Sequence changes in a minibinder against a Fusobacterium lysozyme inhibitor domain

The target is a C-type lysozyme inhibitor domain-containing protein from Fusobacterium.

Target sequence: MKKFLLLAVLALGLVACGQKEEAKVEEATQVEQAVETPAAEEEVITFTREDGEANIVVKSSDKFETATIVIEDQEYAAKRVEAADGVKVATEDEKISVHFKNDYGVLEMDGTEVNLTVVKE

Starting binder: SNEDLSNYTPAQLEEIFEFDKKQFKNAIKTGKFSVDLEQMIALAELFGDEERLERYKALAAKRAAQ

A model of the two together, with the target as the first chain:
């Protein structure tokens, strides 16, 4: 059998970054590649604050089951909590939370609510 | 798509209505209208909020005329 170096596009691995492997087929069937890691896709949402302070960012790689809330360059670990509508993430001590839906959100911090609007794109 | 509000408890419907009202205020203030007006009309009708119901229906009629 001749080597099918014809076009790796197929079986192998494609070009990727991250960890794309280039399966080779005969070798692609070897699953030798330990796997790893499919870089989780990170979702990042940036909001403007109605009070004119610096934008905040909420980001997650697990569909907001956990998230990072970034306020003025400080990162706060948060987890999804129940909400009847939209998505709400809150820190474990519940002093900081963001509840958002569509282009709108609310930041609660230290007992104060601040309306948020998604920066598009 | 418009939701199926029958899947929610009364407490959840109230929570949704309160959040939708905040979103509507923000949309008026910022001009970014991504509110679900059909849902808001249904909730205003459900809770007997006639003033909001009339306001939301009028806005829906304006948008439909576009």
């Amino acid at each position: 059998m001749k080597k099918f170096l014809l076009l790796a596009v197929l079986a192998l691995g494609l070009v990727a970054c991250g960890q794309k492997e280039e399966a080779k087929v005969e070798e692609a069937t070897q699953v030798e590649q330990a796997v790893e890691t499919p870089a989780a896709e990170e979702e990042v949402i940036t909001f403007t604050r109605e009070d004119g302070e610096a934008n905040i960012v909420v980001k997650s790689s697990d569909k907001f089951e956990t998230a990072t809330i970034v306020i003025e360059d400080q990162e706060y670990a948060a987890k999804r909590v129940e909400a009847a509508d939209g998505v709400k993430v809150a820190t474990e001590d519940e002093k900081i939370s963001v509840h958002f839906k569509n282009d709108y959100g609310v930041l609660e911090m230290d007992g104060t609510e601040v309306n948020l609007t998604v920066v598009k794109e | 798509s418009n939701e199926d509000l029958s899947n929610y408890t009364p407490a959840q419907l109230e929570e949704i209505f309160e959040f939708d009202k905040k979103q509507f205020k923000n949309a008026i203030k910022t001009g970014k209208f991504s509110v679900d007006l059909e849902q808001m009309i249904a909730l205003a009708e459900l809770f007997g909020d006639e003033e909001r119901l009339e306001r939301y229906k009028a806005l829906a009629a304006k948008r439909a005329a576009q």

All structures and outcomes here come from computational prediction, and none has been confirmed by experiment.

The first mutant carries F19I and N26Q in the binder's helix 1. F19 rests against target H99 and Y104, while N26 touches Y104 and hydrogen-bonds to target T117. Predicted binding decreases, so the start remains the working design. The mutant cannot be placed reliably; isoleucine may cover the target's rings poorly, or the longer glutamine may overshoot its partner.

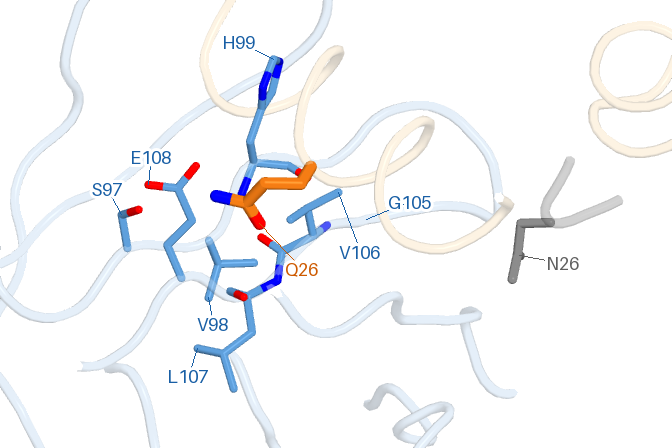
N26Q overlaid on the earlier pose, with the old side chain gray, the new one orange, and target residues, including H99 and V106, blue. These views use one predicted model apiece and draw its polar contacts as dashes; the discussion ignores those that don't recur across predictions.

Y8W enlarges a binder loop residue that grazes target A84, and K29D reverses a helix 1 charge paired with target E50. Modelled binding is impaired, and no dependable complex emerges. Aspartate would trade a salt bridge for repulsion, though the tryptophan may also contribute.

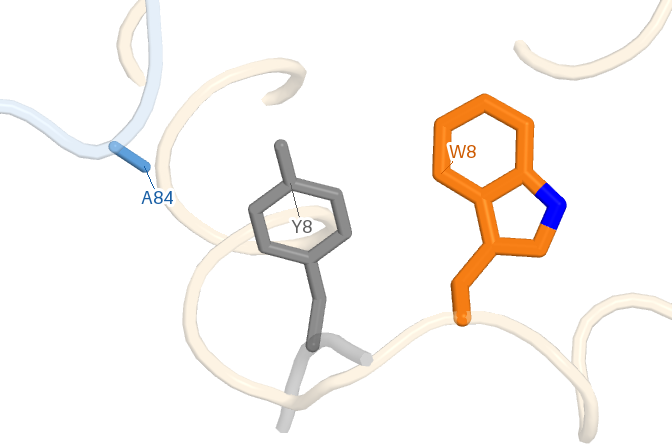
Y8W overlaid on the earlier pose, beside target A84.

N26H changes the helix 1 contact with target Y104 and T117. With it comes S34N, at a loop serine that touches target D103 and bonds through its backbone to target N102. The pair is predicted to stabilize binding and enters the working design. Histidine keeps both old contacts, while asparagine lies against N102 and D103 and hydrogen-bonds to the latter. A ring beside the tyrosine or an amide reaching the carboxylate could each explain the gain.

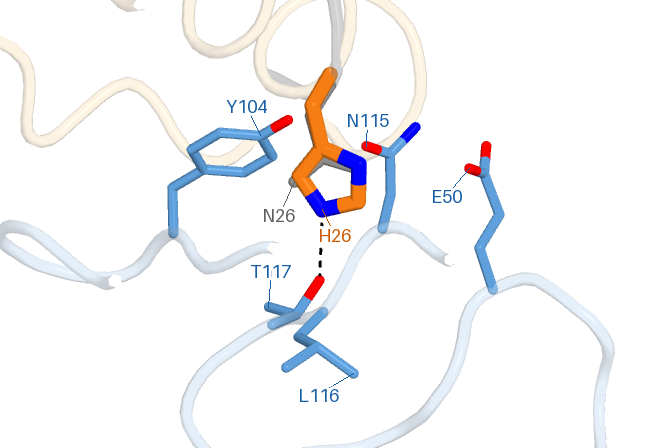
N26H among target E50, Y104, N115, L116 and T117.

E15L replaces a helix 1 glutamate bonded to the backbone of target A84, and Q39W a helix 2 glutamine now bonded to target D85. Computed binding falls sharply. The binder's position is uncertain, but leucine cannot make the first bond, and tryptophan may be too bulky to preserve the second.

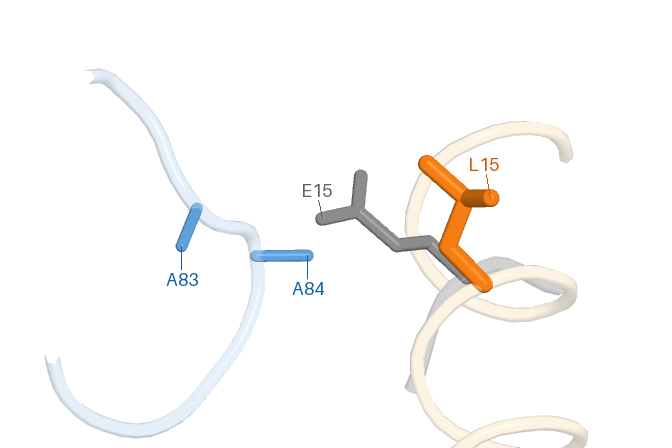
E15L beside target A83 and A84.

K22H alters the helix 1 lysine that lies along target Y104 and pairs with target E113, while D36P alters a loop residue skimming target K101 and N102. The model gives badly impaired binding and no trustworthy arrangement. Histidine, shorter and mostly neutral, probably loses the salt bridge, and proline may distort the loop.

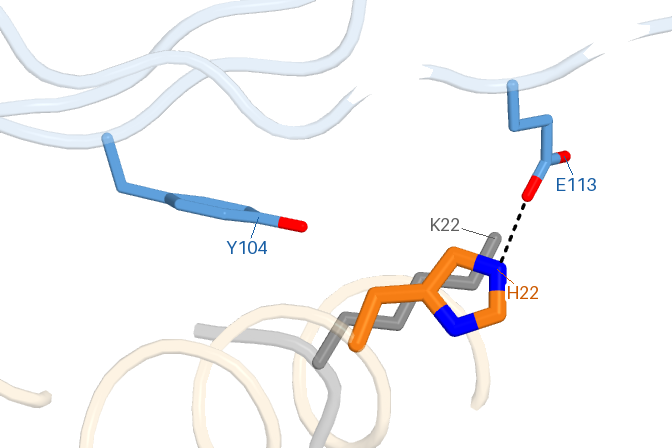
K22H with target Y104 and E113.

I16E and Q23D both fall in helix 1, where I16 contacts target A84 and D85, and Q23 contacts target Y104. They are predicted to be strongly destabilizing for binding. The new contacts cannot be read, but binder D20 already sits near target D85, and further acids would plausibly add repulsion.

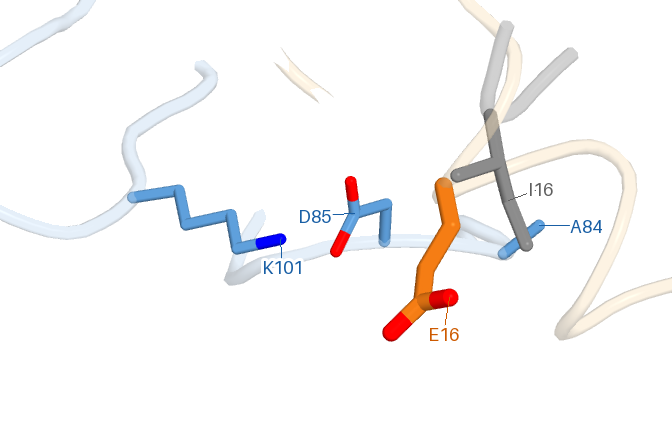
I16E overlaid on the earlier pose, with target A84, D85 and K101.

Y8V and V35S shrink two binder loop residues that only brush target A84 and N102, respectively. Expected binding drops steeply, leaving the complex undefined. Such light contacts do not explain so large a loss.

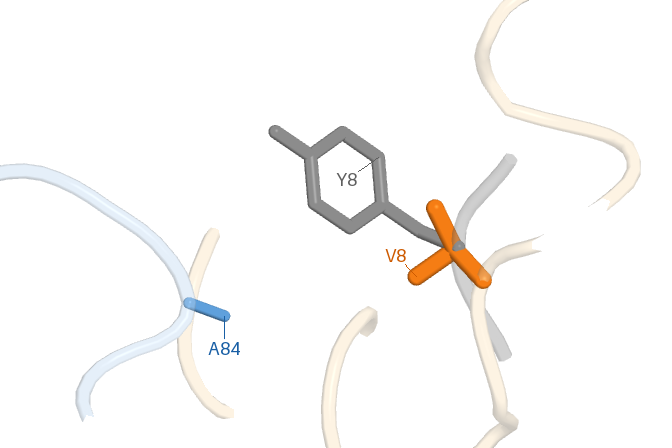
Y8V near target A84.

S1M changes the binder's first residue, which has no regular partner, and F19H changes the ring against target H99 and Y104. Modelled binding is much impaired, with no reliable placement. A smaller, more polar ring at the interface is the likelier cause, although it is not tested alone.

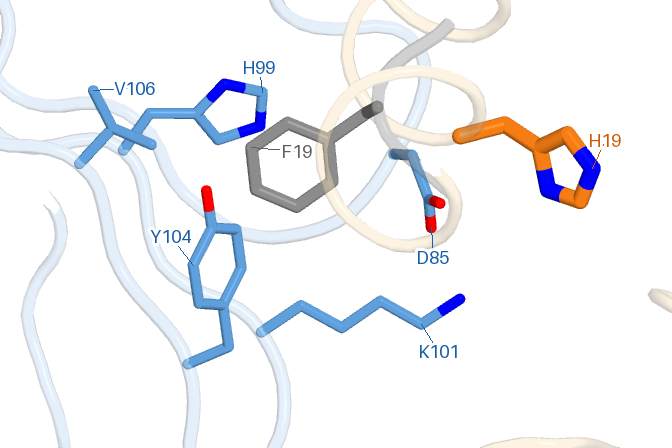
F19H overlaid on the earlier pose, near target H99, Y104 and V106.

E15D shortens the side chain reaching the backbone of target A84, and F19I removes the ring facing target H99 and Y104. The prediction is a large destabilization, without a settled binding mode. Aspartate keeps the charge but may lack the reach, while isoleucine stays hydrophobic but offers no flat face.

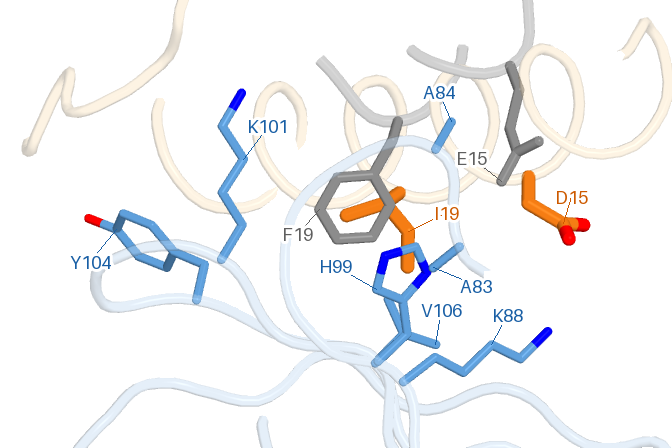
F19I and E15D with target residues including A84, H99 and Y104.

Q12V and K29H lie toward opposite ends of helix 1, where Q12 touches target A84 and K29 forms its salt bridge with target E50. Predicted binding decreases greatly, and the geometry is unresolved. Like aspartate earlier, histidine would supply no dependable positive charge for E50; valine is also a poorer helix former than glutamine.

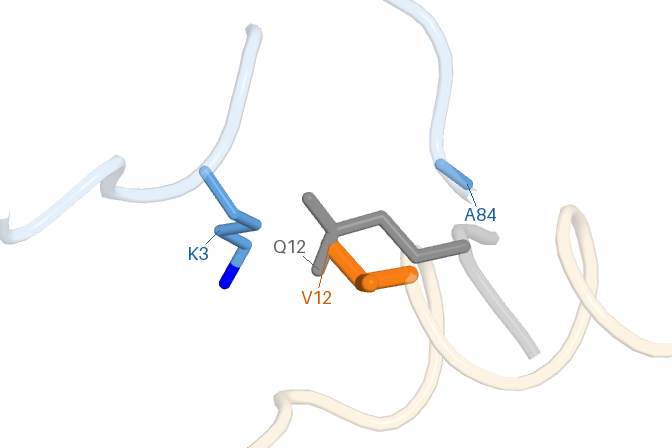
Q12V with target K3 and A84.

F19H returns alongside Q39K, changing the contact with target H99 and Y104 and the hydrogen bond to target D85. Computed binding is severely impaired, and the binder finds no convincing seat. Lysine might be expected to suit D85, so either it fits poorly or it cannot offset losing the phenylalanine.

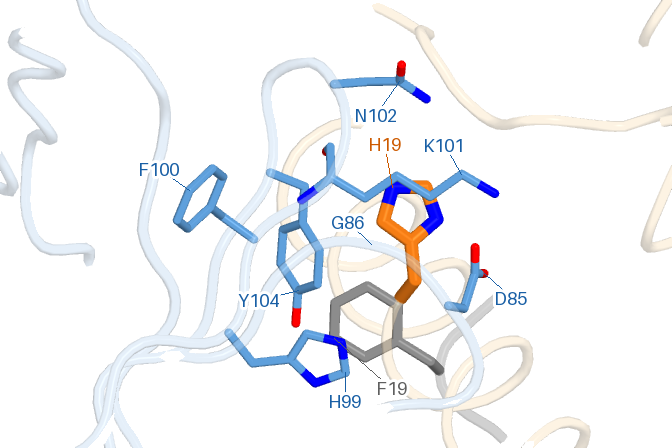
F19H overlaid on the earlier pose, near target D85, H99, K101 and Y104.

K25G removes a helix 1 side chain with no persistent target contact, and N34D puts an acid in place of the amide against target N102 and D103. The predicted effect on binding is destabilizing. D34 now faces the like charge of D103, and the amide's contacts are gone. Binder H26 gains contacts with target E50 and N115, but binder K29 loses its packing against E50 and binder Q39 its bond to target D85. Repulsion is a likely reason, perhaps compounded by glycine loosening the helix.

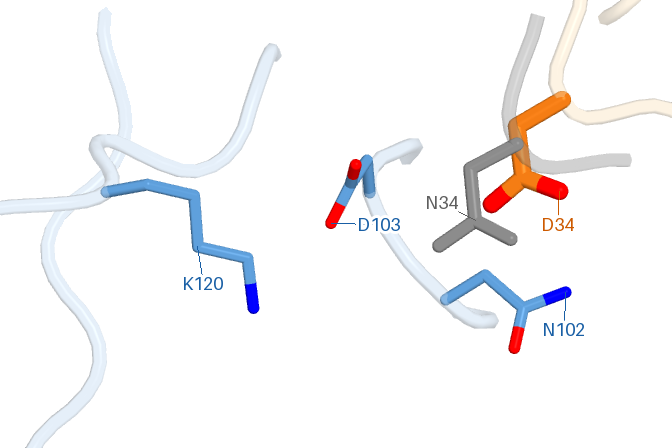
N34D with target N102, D103 and K120.

K32R and V35I change the binder loop after helix 1, where K32 leans on target T117 and V35 lightly meets target N102. Predicted binding increases greatly, and both join the working design. Arginine hydrogen-bonds to the backbone of target V118, while isoleucine remains marginal. Binder Q23 also gains a bond to N102, and binder H26 settles against T117. The guanidinium may anchor the loop, or the larger isoleucine may help shape it.

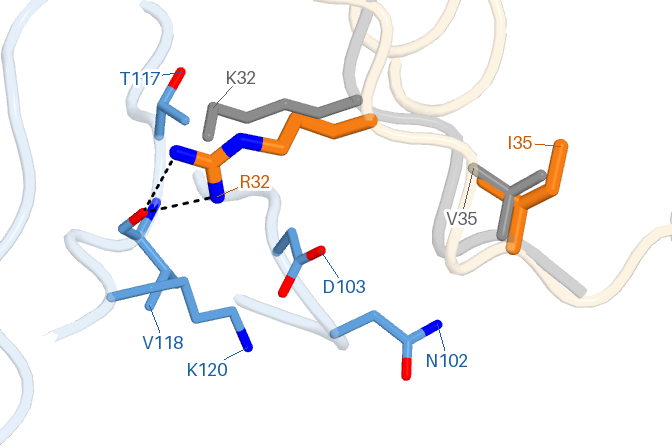
K32R and V35I with target residues including N102, T117 and V118.

E3F, near the binder's N terminus, and L46Y, in helix 2, replace residues that make no lasting contact with the target. The model gives improved binding, and both are kept. Neither new ring engages the target consistently, so the contacts leave this gain unexplained.

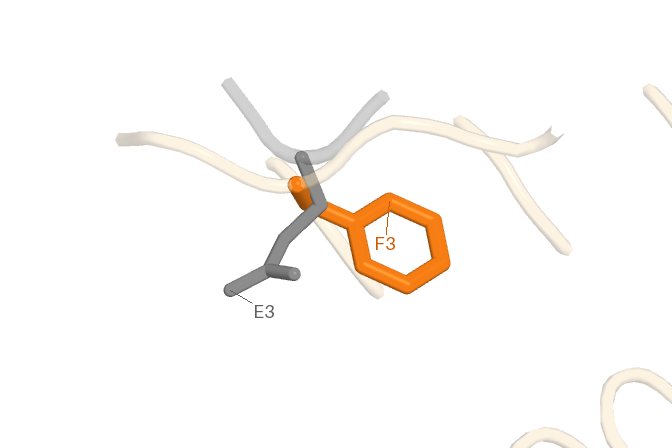
E3F, with no target residue near enough to draw.

I16Y and F19I add a ring at the contact with target A84 and D85 and remove the one against target H99 and Y104. They are computed to destabilize binding heavily, and no orientation is credible. Tyrosine may crowd the target loop, and apparently cannot substitute for the ring a helical turn away.

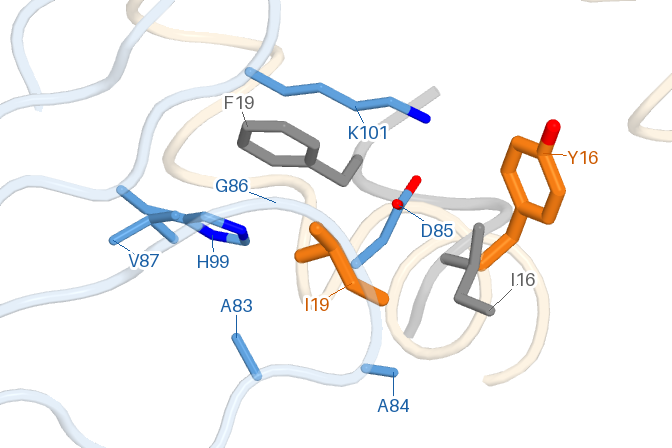
F19I and I16Y overlaid on the earlier pose, near target A84, D85 and H99.

Q23M replaces the helix 1 amide that touches target Y104 and bonds to target N102, while N34G strips the loop side chain lying against target N102 and D103. Predicted binding shows a large decrease. Methionine still meets Y104 but loses the hydrogen bond, and glycine keeps only its backbone bond to N102. Binder H26 also loses its bond to the backbone of target L116 and its packing against target T117, suggesting that these contacts support one another.

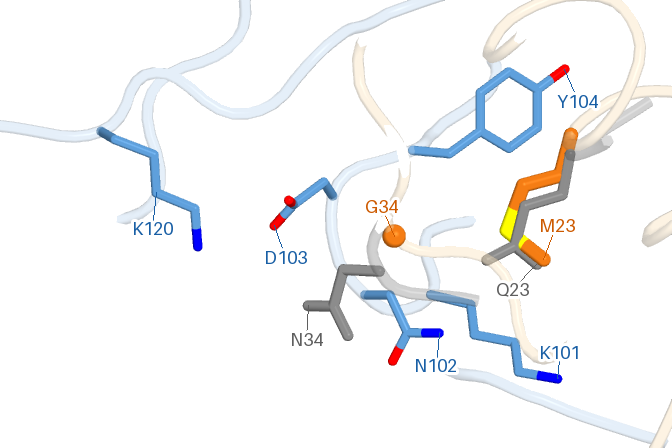
Q23M and N34G with target residues including N102, D103 and Y104.

The best design carries E3F, N26H, K32R, S34N, V35I and L46Y, and its predicted binding is far better than that of the start.

Final binder: SNFDLSNYTPAQLEEIFEFDKKQFKHAIKTGRFNIDLEQMIALAEYFGDEERLERYKALAAKRAAQ

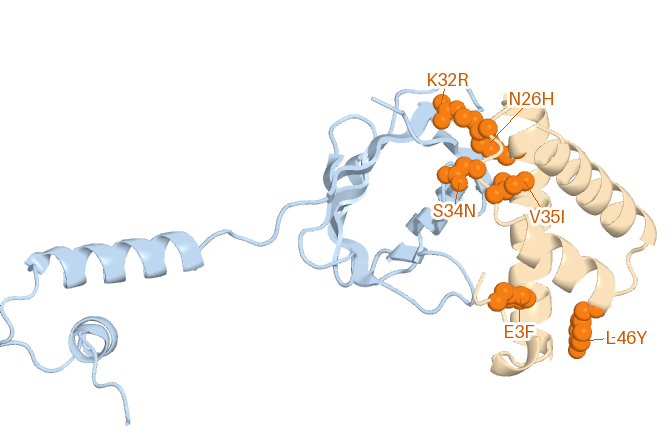
The final complex, with the target pale blue, the binder pale orange, and side chains that differ from the start as orange spheres.

The predictions favor a helix that presents phenylalanine at binder position 19 to target H99 and Y104, with lysines at 22 and 29 for target E113 and E50. At the target's A84–D85 loop, they favor keeping binder Q12, E15, I16 and Q39, which combine packing with hydrogen bonds. Target N102, D103 and the L116–V118 strand appear to suit hydrogen-bonding partners: glutamine at binder position 23, histidine at 26, arginine at 32 and asparagine at 34, with isoleucine alongside at 35.

Because every change comes in a pair, these individual preferences remain inferences. Within that limit, the predictions argue against isoleucine or histidine at binder position 19, against giving up the two salt bridges or the polar reach at 15 and 23, and against acids at 16, 29 or 34, where the target already offers a carboxylate.